The starting design was an antibody Fv for which the prediction found no reliable placement on its target, the putative bifunctional riboflavin kinase/FMN adenylyltransferase (ribF) of Geobacillus thermodenitrificans. Nobody measured binding here; every structure and effect described came from a model that predicts structures.

Target sequence: MKVHEANQGLTLPGSVVAIGAFDGVHQGHQAVLRQAVERSRQLGVESVAYTIDPPPRCRFQGSRMLTTLQEKLDRFAVLGLNHAVVAHFDERYAARRVDAFIRELTALNPREVIVGQDFRFGRNREGDVALLRRHFPVRIVQTVCCADGQRISSTRIRELIERGEWEQSTVLLGWPLSS

Starting design: VH: QVQLQQWGAGLLKPSETLSLTCAVYGGSISSYYWSWIRQPPGKGLEWIGYIYYSGSTNYNPSLKSRVTISVDTSKNQFSLKLNSVTAADTAVYYCARDWGEYAFDIWGQGSLVTVSS VL: DIQMTQSPTSLSASVGDRVTITCRASQGISNWLTWYQQKPEKAPKSLIYAASSLQSGVPSRFSGSGSGTDFTLTISSLQPEDFATYYCQQYYDYPWTFGQGTRLEIK

Co-folded model of the target and the binder:
Amino acid sequence: MKVHEANQGLTLPGSVVAIGAFDGVHQGHQAVLRQAVERSRQLGVESVAYTIDPPPRCRFQGSRMLTTLQEKLDRFAVLGLNHAVVAHFDERYAARRVDAFIRELTALNPREVIVGQDFRFGRNREGDVALLRRHFPVRIVQTVCCADGQRISSTRIRELIERGEWEQSTVLLGWPLSS
Amino acid sequence: QVQLQQWGAGLLKPSETLSLTCAVYGGSISSYYWSWIRQPPGKGLEWIGYIYYSGSTNYNPSLKSRVTISVDTSKNQFSLKLNSVTAADTAVYYCARDWGEYAFDIWGQGSLVTVSS
Amino acid sequence: DIQMTQSPTSLSASVGDRVTITCRASQGISNWLTWYQQKPEKAPKSLIYAASSLQSGVPSRFSGSGSGTDFTLTISSLQPEDFATYYCQQYYDYPWTFGQGTRLEIK
Repeated sequence: MKVHEANQGLTLPGSVVAIGAFDGVHQGHQAVLRQAVERSRQLGVESVAYTIDPPPRCRFQGSRMLTTLQEKLDRFAVLGLNHAVVAHFDERYAARRVDAFIRELTALNPREVIVGQDFRFGRNREGDVALLRRHFPVRIVQTVCCADGQRISSTRIRELIERGEWEQSTVLLGWPLSS
Repeated sequence: QVQLQQWGAGLLKPSETLSLTCAVYGGSISSYYWSWIRQPPGKGLEWIGYIYYSGSTNYNPSLKSRVTISVDTSKNQFSLKLNSVTAADTAVYYCARDWGEYAFDIWGQGSLVTVSS
Repeated sequence: DIQMTQSPTSLSASVGDRVTITCRASQGISNWLTWYQQKPEKAPKSLIYAASSLQSGVPSRFSGSGSGTDFTLTISSLQPEDFATYYCQQYYDYPWTFGQGTRLEIK
């Protein structure tokens, strides 16, 4: 897997791009990323994980990161991604207009963009899936639930870790906890 | 073809409020940014600010305390108010469509606003 | 604020001439630069966006080049309708700013 910074201007002749913070690369994130790998193979193009570091919740709300950046990238490689594009998240990035993000994606020449159900982007979260669909073919990956019917999320995994629920947190995450 | 038409009072006294409206024809105000730009007679261009169709704004710091940009999506219009005008605010005011790598690709016809002494 | 400095401030040329106008940014702006043409008593018209991309409906005699801090607008063979004032504008960081303009006049 090749790793790029978003500001390096990676250009591809075609791609399938999965977008998200992917904190922890939990089983819900893995559903998005595996679909990107599968679709890229079907379309004969390369798969890209476009990821934001640190996750916005960690930057603005002080939420604990589930993984370091390197741990997240290692997990992308295990899932079979061809490229990772890492965008540095700071106040300048958060203040960017929605059209700046669309321009970055356009350089990757996406045949499909794969996002989770609640995907938002740009200043004040003004970018949504409807806007993204005006520019690219977009596939939404459905919410992944565990055996008890509850949604898998980074927030729930953080809560389980804080409570000392290690076995359950590992099941939802799908990876060993960091030491 | 998308076109912008603008209107509002052209002659003001000091301390009055400048008020201009821009209407979007042949297209939708939705999913775009909309800017106001001004040009004093015989001078260069100054960006005043923008509004996103959802209502979010960003203003030039030099004018921020006096400027309000508003949008009415039901009328397909956006507007500019500039409070407490002086002779320095005399200019041609333009509305413009504002998007992506194109910057300002469509401009209104311009409105001359004169502030008398 | 990012200052945009155009050169020359004014230029006299004849029909058929090759004309070059430059724009310098006070810091790096990548390729986030647009060129406008403005005729007397008219709104500016977009010519070149993203430093080098030709706007729809603009004649191919117009071209843009540059990246970072130094940018160039070129008119390869000047036509009578090209006598106007030209502005560059950066849209890299706020506030968005324009160059002071270059007046292109008939010789």

The prefixes H: and L: mark the binder's heavy and light chains, each numbered sequentially, and residues without a prefix belong to the target. Every round was built on the best design so far, called the template.

The first round made L:N31S+L:S53D, and the modelled interface probably deteriorated. The changes shortened a polar side chain in CDR-L1 and added a negative charge to CDR-L2. Neither design had a dependable pose, so no contact could explain the difference.

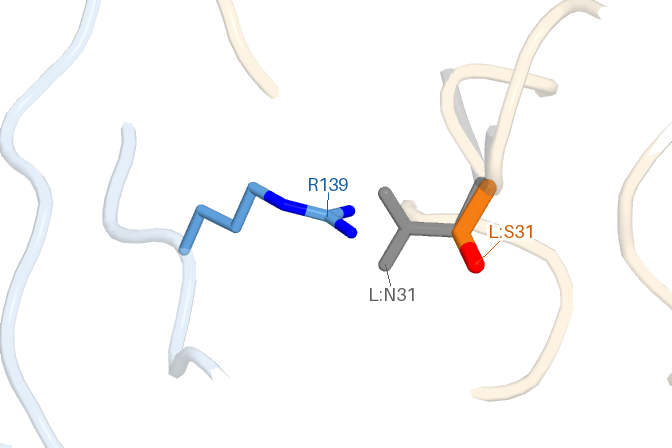
L:N31S near Arg139, with the old binder laid onto the new pose, the old side chain in gray, the new one in orange and the target in blue. Only one of the repeated predictions is pictured each time, with dashes for its possible hydrogen bonds; some don't hold up in repeat predictions, and the text doesn't count them.

With L:N31S+L:A50Y, round two was predicted to bind worse, though with some doubt. A large aromatic ring replaced a methyl group in CDR-L2, but the Fv still settled nowhere in particular.

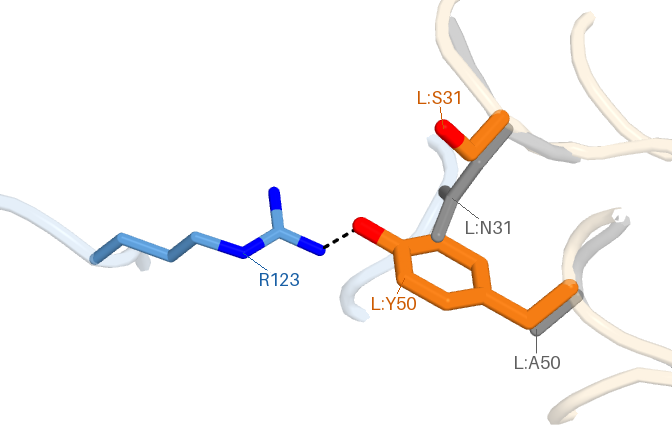
L:N31S+L:A50Y with Arg123, the old binder overlaid on the new pose.

Round three tried H:G100S+L:N31S, and again the modelled interface probably deteriorated. Serine permits fewer backbone shapes than glycine, which may have mattered in CDR-H3, but there was no trustworthy pose in which to check. The starting design remained the template.

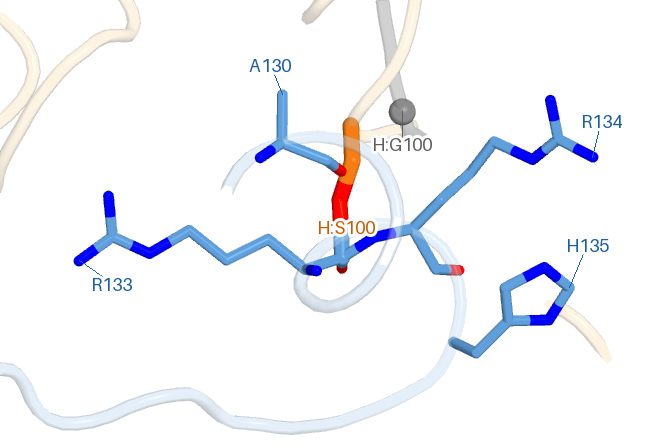
H:G100S beside Ala130, Arg133, Arg134 and His135, the old binder overlaid on the new pose.

In round four, H:N58D+L:N31S improved the modelled interface greatly. The Fv now took a defined position, with H:Asp58 in CDR-H2 just reaching Arg123 in a target loop, while L:Ser31 made no lasting contact. Turning a neutral amide into a carboxylate near an arginine plausibly added attraction, although so faint a contact hardly explained so large a gain, and neither change was tested alone. Both were carried forward in the new template.

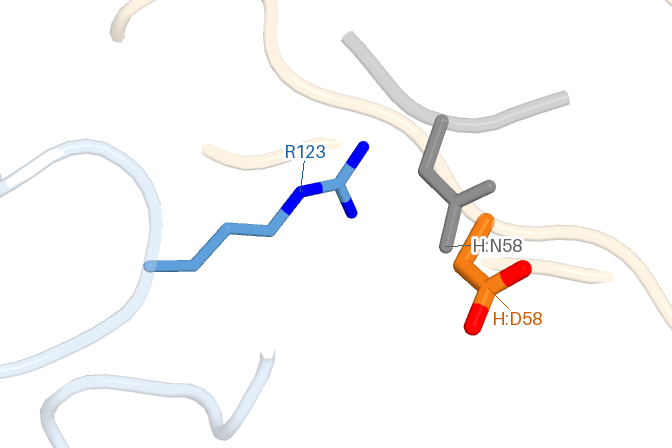
H:N58D next to Arg123.

Round five, H:S31F+H:D58N, was predicted to bind far worse. In the template, H:Ser31 in CDR-H1 had hydrogen-bonded to Arg134, which a phenylalanine side chain cannot do. The acid near Arg123 was removed at the same time, and either loss could have been why the pose became unreliable.

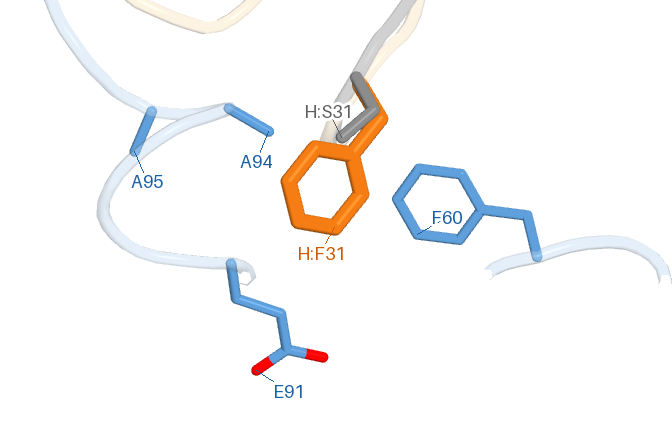
H:S31F with Phe60, Glu91, Ala94 and Ala95, the old binder overlaid on the new pose.

H:D58N+H:A103S+H:I106L followed in round six, and the modelled interface deteriorated sharply. Neither H:Ala103 nor H:Ile106 in CDR-H3 had touched the target consistently, yet the defined placement vanished. That cast suspicion on the lost charge at H:58, though an indirect effect on loop shape remained possible.

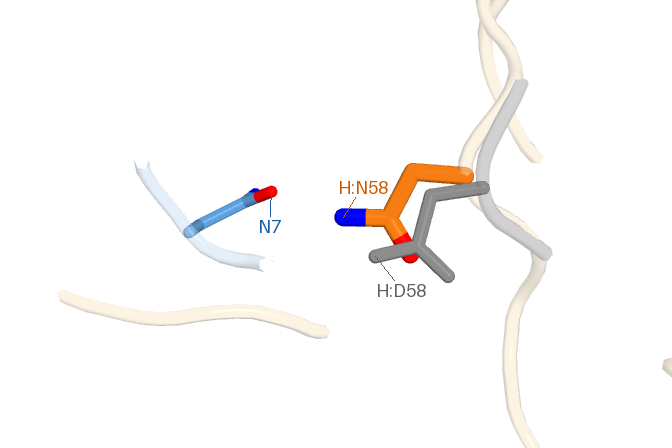
H:D58N with Asn7, the old binder overlaid on the new pose.

Round seven paired H:D58N+L:T34A and was also predicted to bind much worse. L:Thr34 in CDR-L1 had no regular partner on the target, so the only direct contact altered was the glancing one between H:Asp58 and Arg123. The variant had no credible pose.

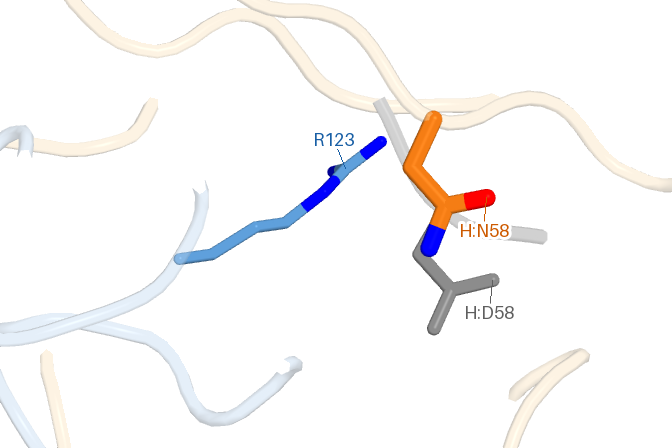
H:D58N next to Arg123.

After H:D58N+L:D93S in round eight, the modelled interface deteriorated severely. L:Asp93 in CDR-L3 had formed a salt bridge with Arg92, so both changes removed acids that faced arginines. Weaker charge complementarity was a reasonable explanation for the loss of a settled pose.

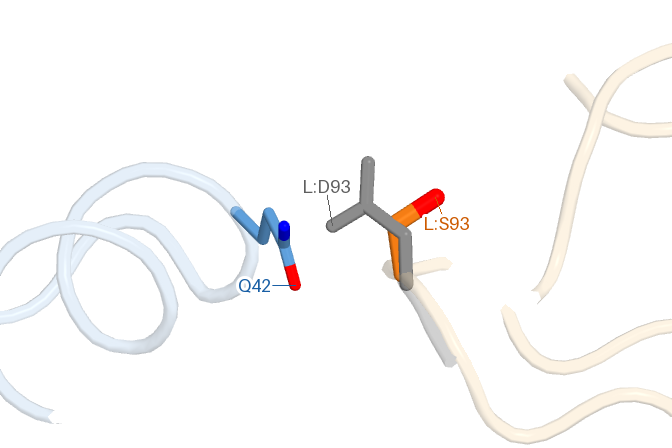
L:D93S with Gln42, the old binder overlaid on the new pose.

Round nine made H:D58N+L:W96L, giving a design predicted to bind far worse. L:Trp96 in CDR-L3 had grazed Arg97, and with the smaller leucine and the restored asparagine the placement was uncertain again. Rounds five to nine all shared H:D58N and all lost the pose, which strongly suggested that the acid mattered, although the reversal was never made alone. The round four design stayed the template.

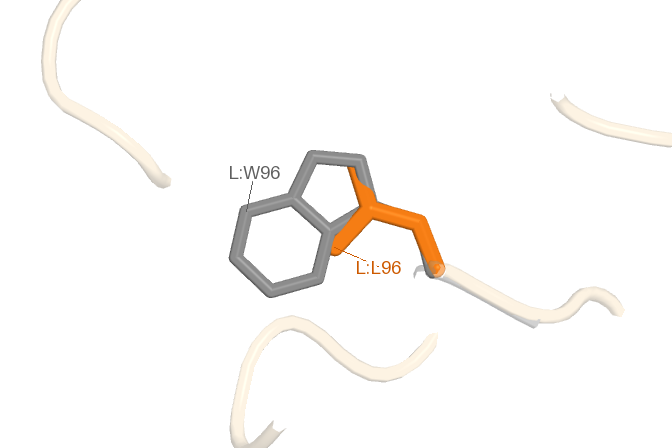
L:W96L with the old binder overlaid on the new pose and no target residue near enough to draw.

Round ten introduced H:S31Y+H:E101L, and the modelled interface improved by a wide margin. H:Tyr31 traded the serine's hydrogen bond to Arg134 for packing against Leu131 and Arg134. In CDR-H3, H:Glu101 had only brushed Arg103 and Thr106, whereas H:Leu101 rested against both. Elsewhere, H:Tyr52 gained packing with Val98, and H:Trp99 with Val98 and Leu131.

These target residues lay in helices, where nonpolar side chains and the long aliphatic stems of arginines apparently offered a surface better suited to a ring or a hydrocarbon than to small or charged groups. The gain could not be divided between the changes, and both entered the template.

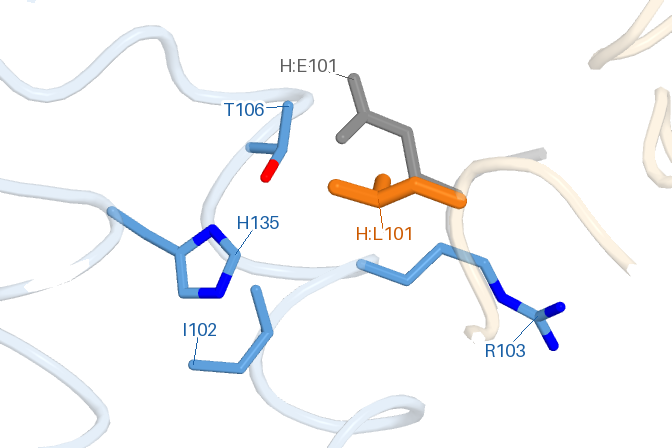
H:E101L among Ile102, Arg103, Thr106 and His135.

With H:Y53R+L:Y92D, round eleven was predicted to bind slightly worse. H:Tyr53 in CDR-H2 had made no consistent contact, and the arginine only skimmed Asp128. In CDR-L3, L:Asp92 turned the tyrosine's marginal contact with Arg103 into a salt bridge. H:Ser54 came to lie against Glu126, but H:Tyr52 lost its packing on Val98. That loss, or the cost of a positive charge near an arginine-rich surface, may have outweighed the new bridge. The template was kept.

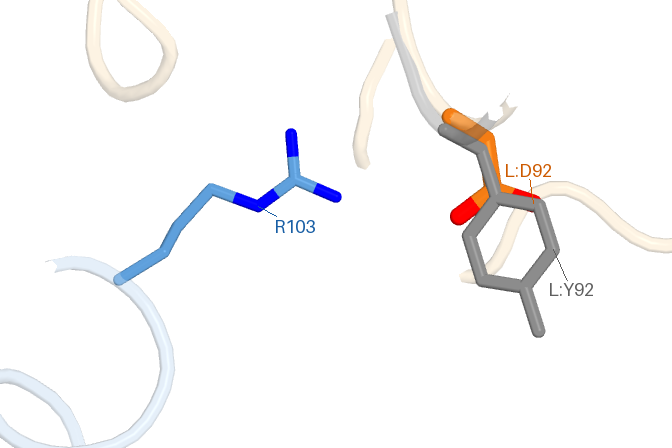
L:Y92D next to Arg103.

Round twelve combined H:Y53H+H:L101E+L:Y92D, and the modelled interface deteriorated heavily. The leucine that had lain against Arg103 and Thr106 became glutamate again, and no dependable pose remained. Glutamate there had been compatible with a defined pose in round four, so the surrounding changes probably contributed too.

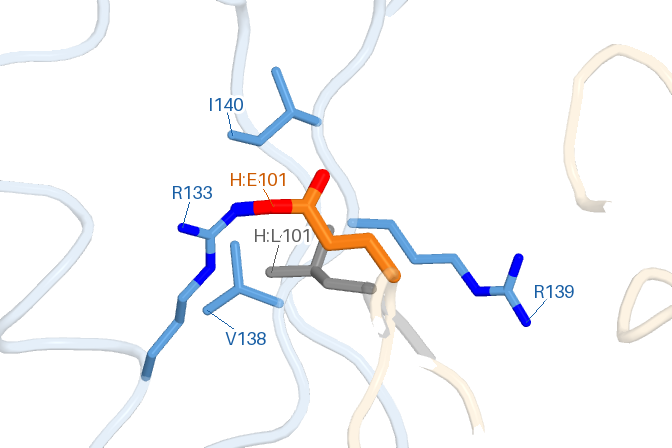
H:L101E with Arg133, Val138, Arg139 and Ile140, the old binder overlaid on the new pose.

The design from round thirteen, H:Y53H+H:L101Y+L:Y92D, was predicted to bind worse than the template. H:Tyr101 preserved the packing on Arg103 and Thr106, H:His53 found no steady partner, and L:Asp92 merely grazed Arg103. H:Ser54 gained packing with Glu126, while H:Trp99 lost it with Val98, perhaps because the bulkier ring shifted CDR-H3.

This variant differed from the previous one only at H:101, so in that setting tyrosine suited the position better than glutamate. The comparison with leucine was blurred by the other changes, and the round ten design remained the template.

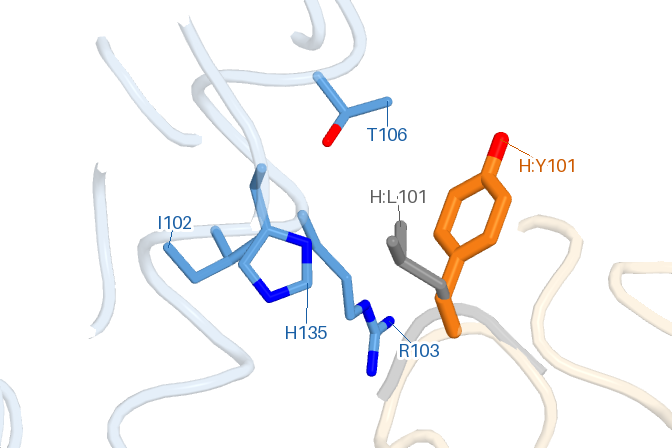
H:L101Y among Ile102, Arg103, Thr106 and His135.

In round fourteen, H:D58E+L:A50K+L:Y92D improved the modelled interface slightly. H:Glu58 formed a salt bridge with Arg123, which aspartate had scarcely reached, presumably thanks to its extra methylene. Like the alanine before it, L:Lys50 held no contact, and L:Asp92 touched Arg103 as lightly as tyrosine had. Meanwhile H:Tyr50 lost its hydrogen bond to Arg123 and H:Leu101 its packing on Thr106, which may have limited the gain. All three changes were kept, with their separate effects unresolved.

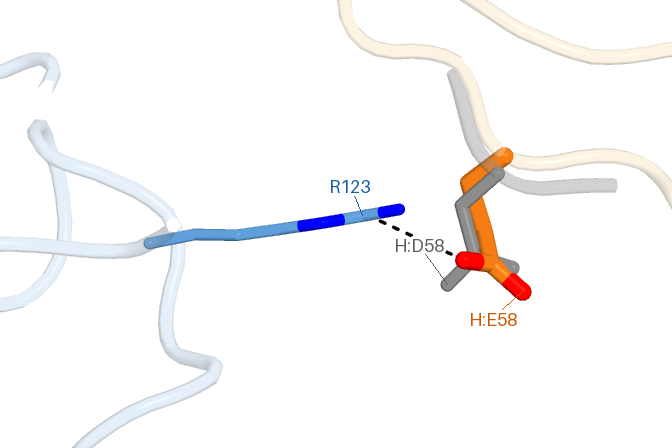
H:D58E next to Arg123.

The round fourteen design was the best overall and was predicted to bind far better than the start, with a confidently modelled interface. Its net changes were H:S31Y+H:N58E+H:E101L+L:N31S+L:A50K+L:Y92D.

Final design: VH: QVQLQQWGAGLLKPSETLSLTCAVYGGSISYYYWSWIRQPPGKGLEWIGYIYYSGSTEYNPSLKSRVTISVDTSKNQFSLKLNSVTAADTAVYYCARDWGLYAFDIWGQGSLVTVSS VL: DIQMTQSPTSLSASVGDRVTITCRASQGISSWLTWYQQKPEKAPKSLIYKASSLQSGVPSRFSGSGSGTDFTLTISSLQPEDFATYYCQQYDDYPWTFGQGTRLEIK

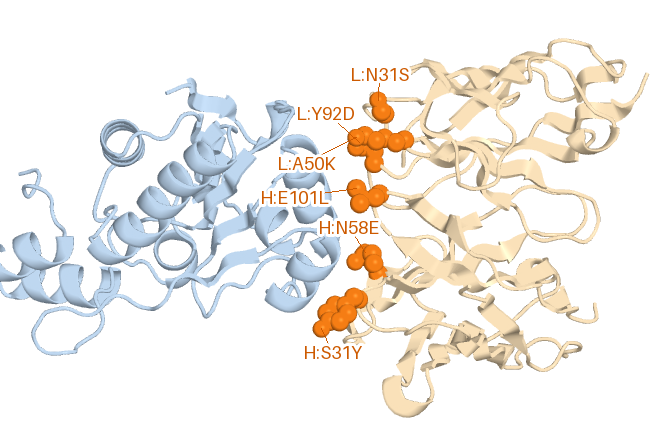
The whole final complex, with the target in pale blue, the binder in pale orange and the side chains that differ from the start as orange spheres.

Along the target's loop at Arg123 and Glu126, the predictions favored an acid at H:58 with small polar neighbors. Glutamate reached Arg123 for a salt bridge, the H:Thr57 backbone hydrogen-bonded to the same arginine, and H:Ser54 and H:Ser56 hydrogen-bonded to Glu126. Over the helices they favored aromatic and nonpolar side chains: H:Tyr31 on Ala130, Leu131 and Arg134, and H:Leu101 on Arg103.

Much of the remaining interface rested on residues that were never varied, so their importance was inferred from contacts alone. H:Trp99 covered Val98, Asp99, Leu131 and His135, H:Tyr33 lay along Arg97 to Asp99, and H:Tyr52 spanned Val98 and Glu126. Arg97 was held by H:Tyr50, L:Tyr94 and a salt bridge from H:Asp98, though that acid also sat near the like-charged Asp99. Arg103 leaned on L:Trp32 and hydrogen-bonded to the L:Tyr91 backbone. H:Gly100, changed only before a pose had emerged, offered its backbone to Asp99 and Arg103.

The predictions argued against asparagine at H:58, glutamate at H:101 and, more tentatively, changes that drew H:Tyr52 or H:Trp99 away from Val98. A nearby arginine was not enough reason to add an acid, since L:Asp92 showed no clear benefit of its own. The favored binder brought negative charge to Arg123 and close, largely aromatic packing to the helices.